# Designing a nanobody against Campylobacter Cas2

The target is the CRISPR-associated endoribonuclease Cas2 from Campylobacter.

Target sequence: MRYLICYDIENSKNRTKLFERLKDFGLLAVQKSVFYGELSRADKLAIKELLSKYCAKSDKAIIASVNLDFNDTLGYTKECFESKIYEII

Starting nanobody, numbered sequentially along the chain: DVQLQESGGGSVQAGGSLTLSCTASGLEVHKAAMGWYRQAPGKERELIATIIRRGIIVYKDSVQGRFIITRDNTGDNTKSTVTLQMNRLKPEDTAVYYCNTVDEDTDEETWGQGTRVTVSS

Predicted complex (target, then binder):
């Protein structure tokens, strides 16, 4: 199942730690604070726990299942989405 | 078919330690997430610790630093043992603890039968 993971974290140390942890799941960092890729049920639950850890009370995050059409994107190449990490579209 | 064998558990005074063990067989160890969940009476089952296929370890924040999950796949690509060392136990850790496996390619999930942990003050 494909997901977007988006977060708005004020503390730069926590934002950096979360970024590094999310890269370990093999997700593609498609924008600042936006990851995209395929996640198992186990991955999703683990990421929910990481978000809970690194988000302070005022921070926000979304995990959304998505069906992205590459033709609806701007500024990306198909090669960007063909990495080992994901078939994003 | 994945088969799970759980052991450990029991009763302990606050501040004590317990070790839970779970051996899974009939799985592809490279594709499997393994971990522990717990459920206290009247509450939903919650993730405690998991090891994802890439070796990523994630803990529930309230047990981070107290609980240690380890995994041993030695000698058999179809068997894996996860161990949860629970230190500095608190009464709020009282629950039934369940071993869980997920095949990360198929999302096929297997649960253990549960192991009771009781922490008295």
């Amino acid at each position: 199942m494909r997901y977007l993971i988006c977060y708005d974290i004020e503390n730069s140390k926590n934002r950096t730690k979360l970024f590094e942890r999310l890269k370990d799941f093999g997700l593609l960092a498609v924008q600042k604070s936006v990851f995209y890729g395929e996640l198992s049920r186990a991955d999703k639950l683990a990421i929910k726990e990481l978000l809970s850890k690194y988000c302070a009370k005022s921070d926000k995050a979304i995990i959304a299942s998505v069906n992205l059409d590459f033709n609806d994107t701007l500024g990306y190449t198909k090669e960007c989405f063909e990495s080992k990490i994901y078939e994003i579209i | 078919d994945v088969q799970l064998q759980e052991s450990g558990g029991g009763s302990v005074q606050a501040g004590g330690s317990l070790t839970l063990s779970c051996t899974a067989s009939g799985l592809e160890v490279h594709k499997a997430a393994m971990g522990w969940y717990r459920q206290a009476p009247g509450k939903e089952r919650e993730l405690i610790a998991t090891i994802i296929r890439r070796g990523i370890i994630v803990y529930k924040d309230s047990v981070q630093g107290r609980f240690i999950i380890t995994r041993d796949n030695t000698g058999d690509n179809t068997k894996s043992t996860v161990t949860l060392q629970m230190n500095r136990l608190k009464p709020e850790d009282t629950a039934v603890y369940y071993c869980n496996t997920v095949d990360e390619d198929t999302d096929e999930e297997t649960w253990g039968q549960g192991t009771r942990v009781t922490v008295s003050s």

Every structure and outcome discussed here is computed rather than measured.

## The CDR2 face

Problem: How would you rate R54T as a change to the starting binder, our first parent?

Solution: Harmful to binding, the prediction says. Arg54 in CDR2 only grazes target Asp24, Phe25 and Gly26, yet with threonine the binder has no reliable placement. Such light contacts do not explain the loss, though arginine's reach may matter.

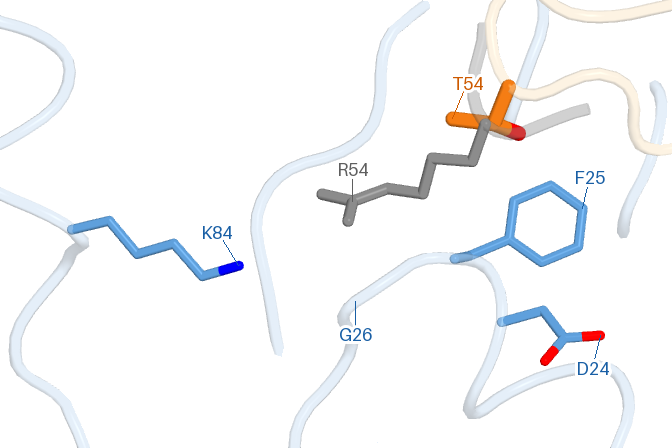
R54T near target Asp24, Phe25, Gly26 and Lys84, with the old side chain gray, the new one orange and target residues blue. Each close-up shows one of several predicted models, with close polar atoms joined by dashes; the text follows the consensus of the predictions, so the two can differ.

Problem: Does V58Q disrupt association with the target?

Solution: Yes, predicted association is severely disrupted. Val58 in CDR2 rests against Ala46, Glu49 and Leu50 on a target helix. With glutamine the model cannot settle on a complex, perhaps because a longer, polar side chain suits this largely nonpolar spot poorly.

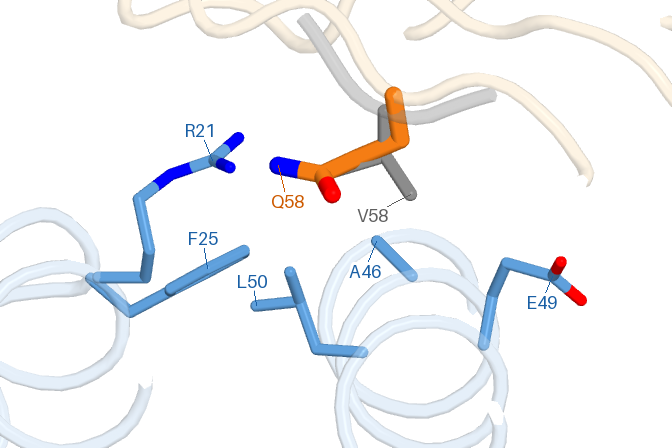
V58Q beside target Ala46, Glu49 and Leu50.

Problem: How would you characterise the impact of T50A on the bound state?

Solution: The modelled bound state is destabilised. Thr50 in CDR2 merely brushes target Ala46, but alanine leaves the docking uncertain. Threonine may support the binder's own structure; its target contact offers little explanation.

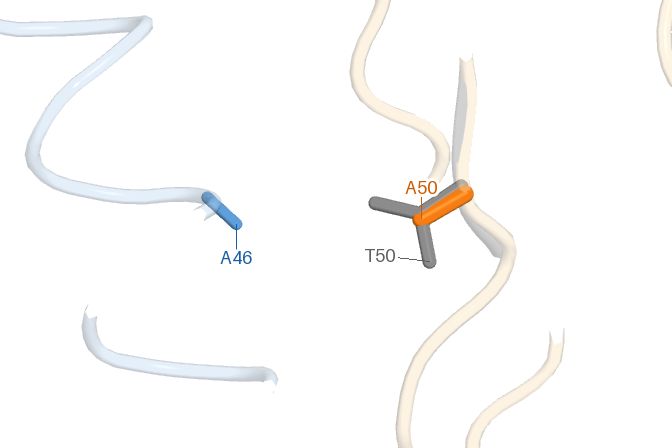
T50A near target Ala46.

## CDR3 and the neighbouring loops

Problem: Does E104H raise, lower or preserve binding?

Solution: It preserves predicted binding. Glu104 in CDR3 lies against target Ser40 and hydrogen-bonds to it, close to the like charge of target Asp43. Histidine keeps the Ser40 contacts without that repulsion, while binder Arg53 gains a salt bridge to Asp43 and a hydrogen bond to the target's Glu38 backbone. These bring no clear advantage, so the parent stays.

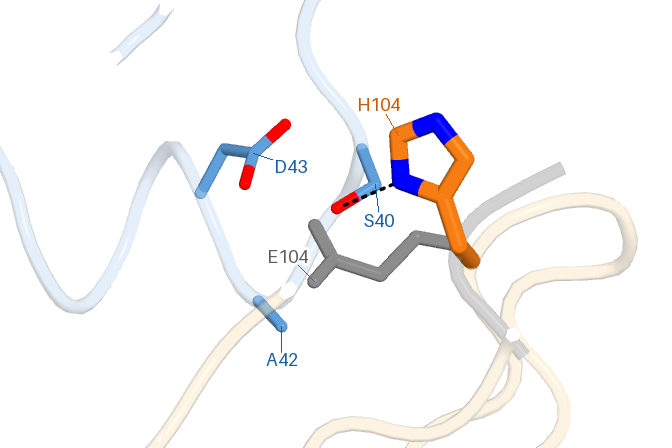
E104H beside target Ser40, Ala42 and Asp43.

Problem: Do I52M, V58F and D107S together give better affinity than the parent has?

Solution: No, predicted affinity is far poorer, with no dependable binding mode. In the parent, Ile52 in CDR2 touches target Phe25 and Ala42, and Val58 meets the helix. Asp107 in CDR3 lies against target Ser40 and Arg41, hydrogen-bonding to the Arg41 backbone. Phenylalanine may crowd the helix, but this step cannot separate the substitutions.

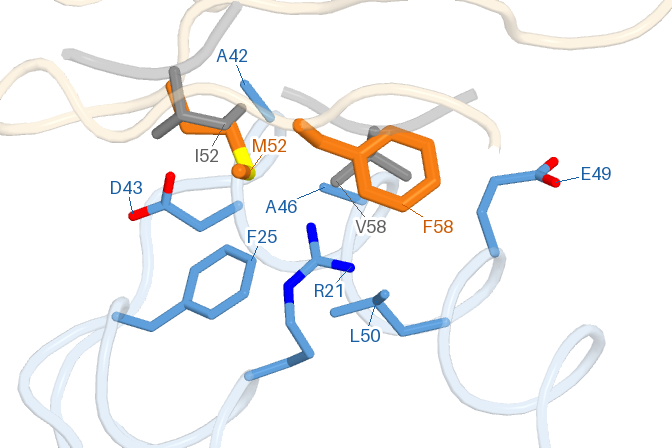
V58F and I52M among target Phe25, Ala42, Ala46, Glu49 and Leu50.

Problem: How does a variant with A33E, V102Y and D107Y stack up against the parent?

Solution: Far behind in predicted binding, and its placement is unresolved. Ala33 in CDR1 skims target Ala42, Val102 in CDR3 packs against it, and Asp107 holds the target's Arg41 backbone. A new charge and two large rings may overfill this region, though none can be blamed individually.

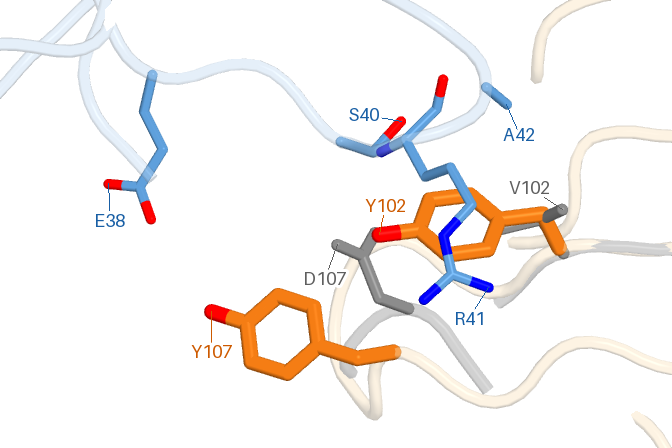
D107Y and V102Y laid onto the parent's pose near target Ser40, Arg41 and Ala42.

## Around target Ala42

Problem: How would you rate I52V?

Solution: Beneficial to binding, most likely, in the model. The shorter valine keeps isoleucine's contact with target Ala42 and gives up the one with Phe25, while binder Arg54 gains a hydrogen bond to the Phe25 backbone. Removing a methyl group may let CDR2 seat more comfortably. This variant becomes the parent.

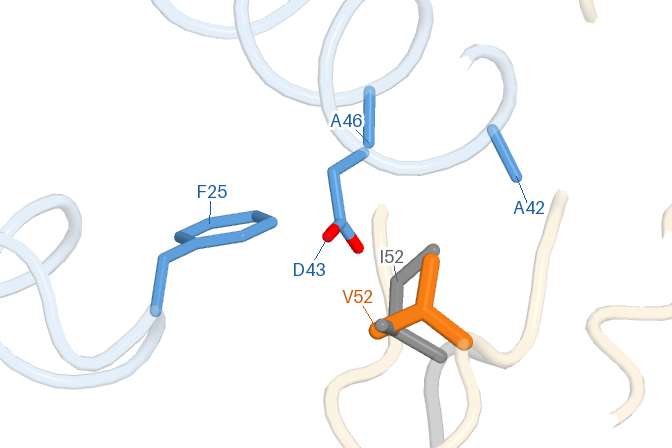
I52V near target Phe25 and Ala42.

Problem: Does V102I disrupt association?

Solution: No, predicted association is promoted. Both valine and isoleucine lean on target Ala42, so no new partner explains the gain. The extra methyl group may fill the space beside that small residue better. Ile102 is carried forward.

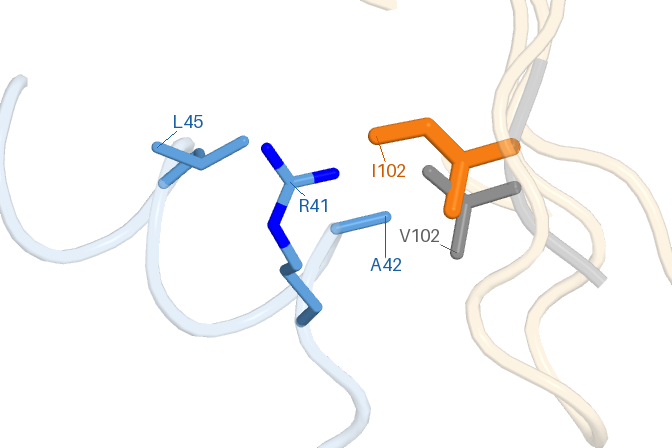
V102I beside target Arg41, Ala42 and Leu45.

Problem: What do R53P, Y59S and I102E together do to the bound state?

Solution: They strongly destabilise it in the prediction, leaving no trustworthy pose. In the parent's CDR2, Arg53 has no steady partner and Tyr59 scarcely reaches target Glu49, while Ile102 in CDR3 covers target Ala42. Burying glutamate there could be costly, and proline could distort CDR2, but neither is tested alone.

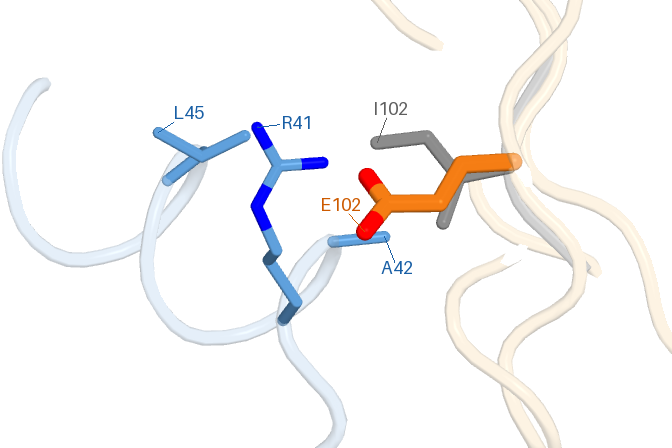
I102E laid onto the parent's pose beside target Arg41, Ala42 and Leu45.

## Along the helices and the rim

Problem: Does V58I raise, lower or preserve binding?

Solution: It sharply lowers predicted binding. Isoleucine meets the same target residues as valine, Ala46, Glu49 and Leu50, so the contacts alone give no reason. Together with the glutamine and phenylalanine variants, it suggests a space too tight for anything larger than valine.

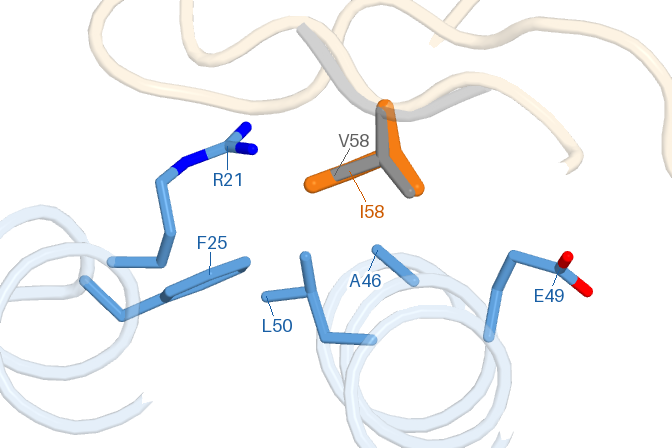
V58I against target Ala46, Glu49 and Leu50.

Problem: Do R54I, I56V and E109A together improve on the parent's affinity?

Solution: No, computed affinity is poorer. Ile54 still touches target Phe25 and removes a like charge near target Lys84, but loses arginine's hydrogen bond to the Phe25 backbone. Val56 in CDR2 keeps isoleucine's contacts with target Asp24 and Phe25, and binder Val52 gains contact with Phe25. In CDR3, Ala109 forfeits glutamate's salt bridge to target Arg41. The lost polar bonds are plausible causes.

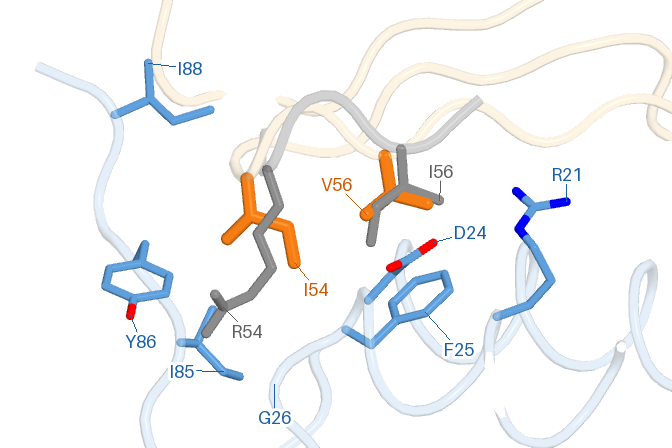
R54I and I56V near target Asp24, Phe25 and Gly26.

Problem: How does D105N stack up against the parent?

Solution: Roughly level in predicted binding. Neither aspartate nor asparagine at this CDR3 position holds a steady target contact, so the charge appears to matter little. Binder Arg54 switches its hydrogen bond from the backbone of target Phe25 to that of Asp24. The parent is retained.

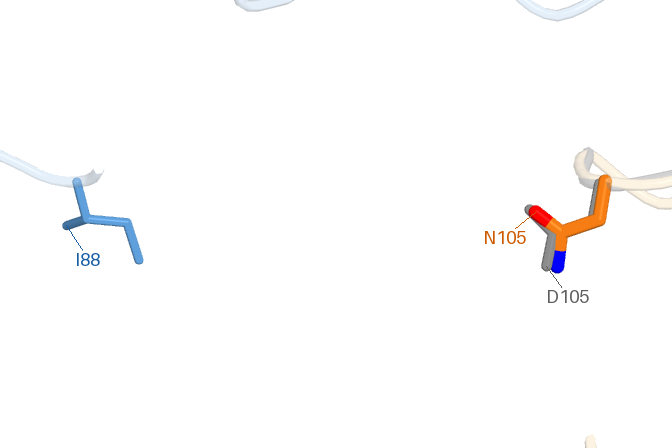
D105N with target Ile88.

Problem: How would you rate E28N, A32L and E104N in combination?

Solution: Beneficial, as far as binding can be predicted. CDR1 positions 28 and 32 have no lasting target contact before or after. Asn104 keeps glutamate's contacts with target Ser40, drops the one with Ala42 and removes the negative charge near Asp43. Binder Arg53 forms a salt bridge with Asp43, and binder Val52 gains target Phe25 and Ala46.

Charge relief is a tempting explanation, but histidine offered it too without a clear gain. The three substitutions share the credit and all enter the parent.

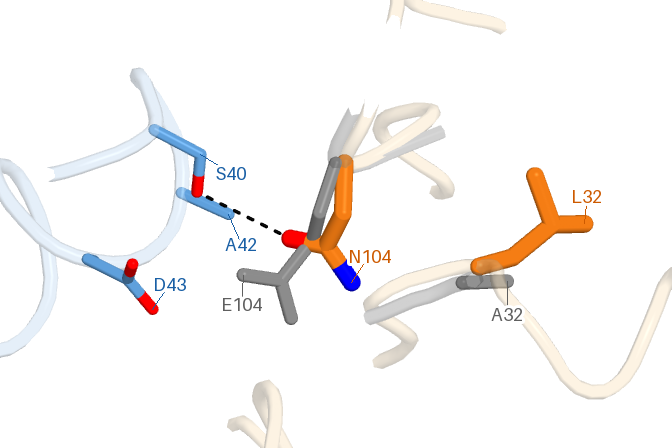
E104N and A32L, with target Ser40, Ala42 and Asp43.

Problem: Does I56V alone disrupt association?

Solution: No, modelled association is promoted, and Val56 is kept. Like isoleucine, it sits against target Asp24 and Phe25, while binder Val52 loses touch with target Ala46. The contacts do not explain the gain, though a smaller side chain may fit more easily. The earlier loss with I56V therefore probably came from its companions, although the parent differed then.

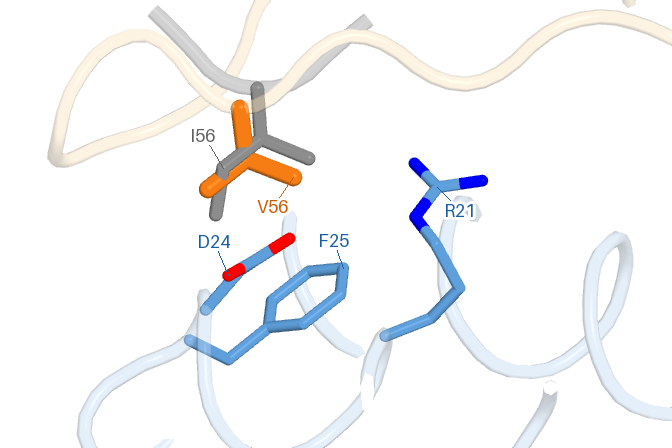
I56V beside target Arg21, Asp24 and Phe25.

## Where CDR2 and CDR3 meet the helix

Problem: How would you characterise the impact of V52Q on the bound state?

Solution: The predicted bound state is greatly destabilised. Valine contacts target Phe25 and Ala42; glutamine keeps Phe25 but trades Ala42 for Ala46. Its amide is probably poorly satisfied among these nonpolar side chains, and its length may also hurt.

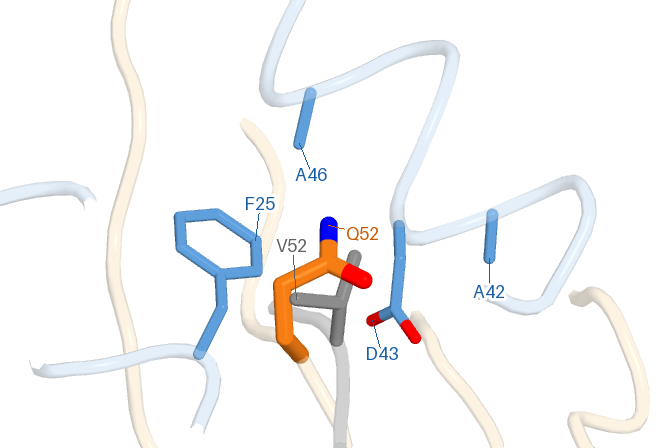
V52Q among target Phe25, Ala42 and Ala46.

Problem: Does I102P raise, lower or preserve binding?

Solution: It lowers computed binding substantially. Proline adds target Arg41 and Leu45 to isoleucine's contact with Ala42. Binder Thr50 now packs against target Ala46, and binder Asp103 hydrogen-bonds to target Ser40 and the Arg41 backbone. However, binder Asn104 loses Ser40, and binder Arg53 loses its salt bridge to Asp43. Proline probably reshapes CDR3 at a cost the new contacts cannot repay.

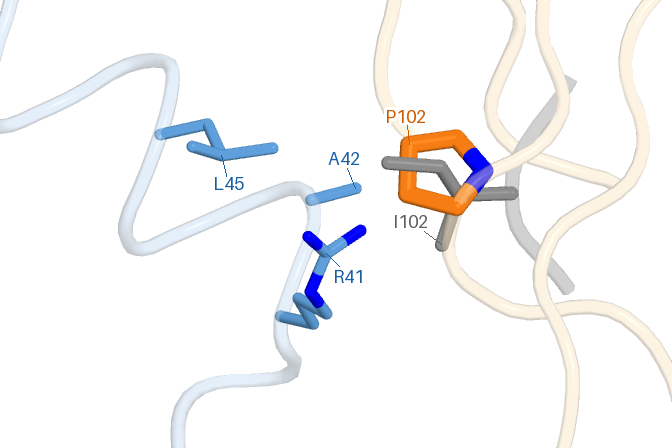
I102P beside target Arg41, Ala42 and Leu45.

## The whole interface

The best design carries E28N, A32L, I52V, I56V, V102I and E104N. It is predicted to bind far better than the starting nanobody, with a confidently modelled interface.

Final sequence: DVQLQESGGGSVQAGGSLTLSCTASGLNVHKLAMGWYRQAPGKERELIATIVRRGVIVYKDSVQGRFIITRDNTGDNTKSTVTLQMNRLKPEDTAVYYCNTIDNDTDEETWGQGTRVTVSS

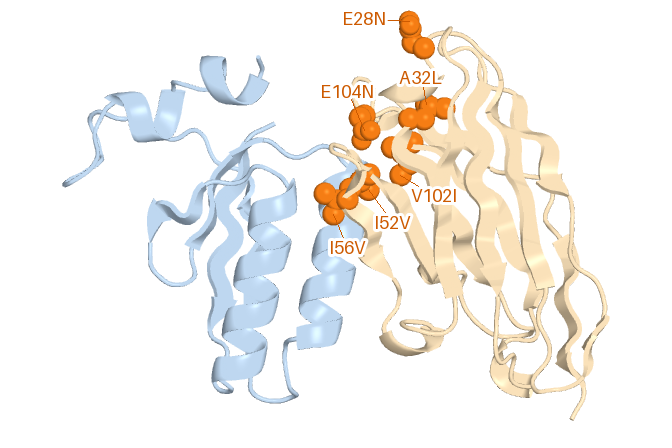
The final complex, with the target pale blue, the binder pale orange and substituted side chains as orange spheres.

The predictions favor compact, branched, nonpolar side chains at the centre: binder Val52 against target Phe25 and Ala42, Val56 against Asp24 and Phe25, Val58 against Ala46, Glu49 and Leu50, and Ile102 against Ala42.

Around them, the favored design uses polar partners. Binder Arg54 hydrogen-bonds to the target's Phe25 backbone, Arg53 pairs with Asp43, and neutral Asn104 bonds to Ser40. Binder Asp107 and Glu109 engage the backbone and charge of target Arg41, respectively. The backbone of binder Ile57 bonds to target Arg21, while framework Lys60 meets Glu49, and framework Asp61 and Gln64 meet Lys53. Several of these contacts are never tested singly.

The predictions argue against enlarging binder position 58, placing glutamine at 52 or proline at 102, and shortening Thr50 or Arg54. On this target, they favor close fit over simply adding contacts.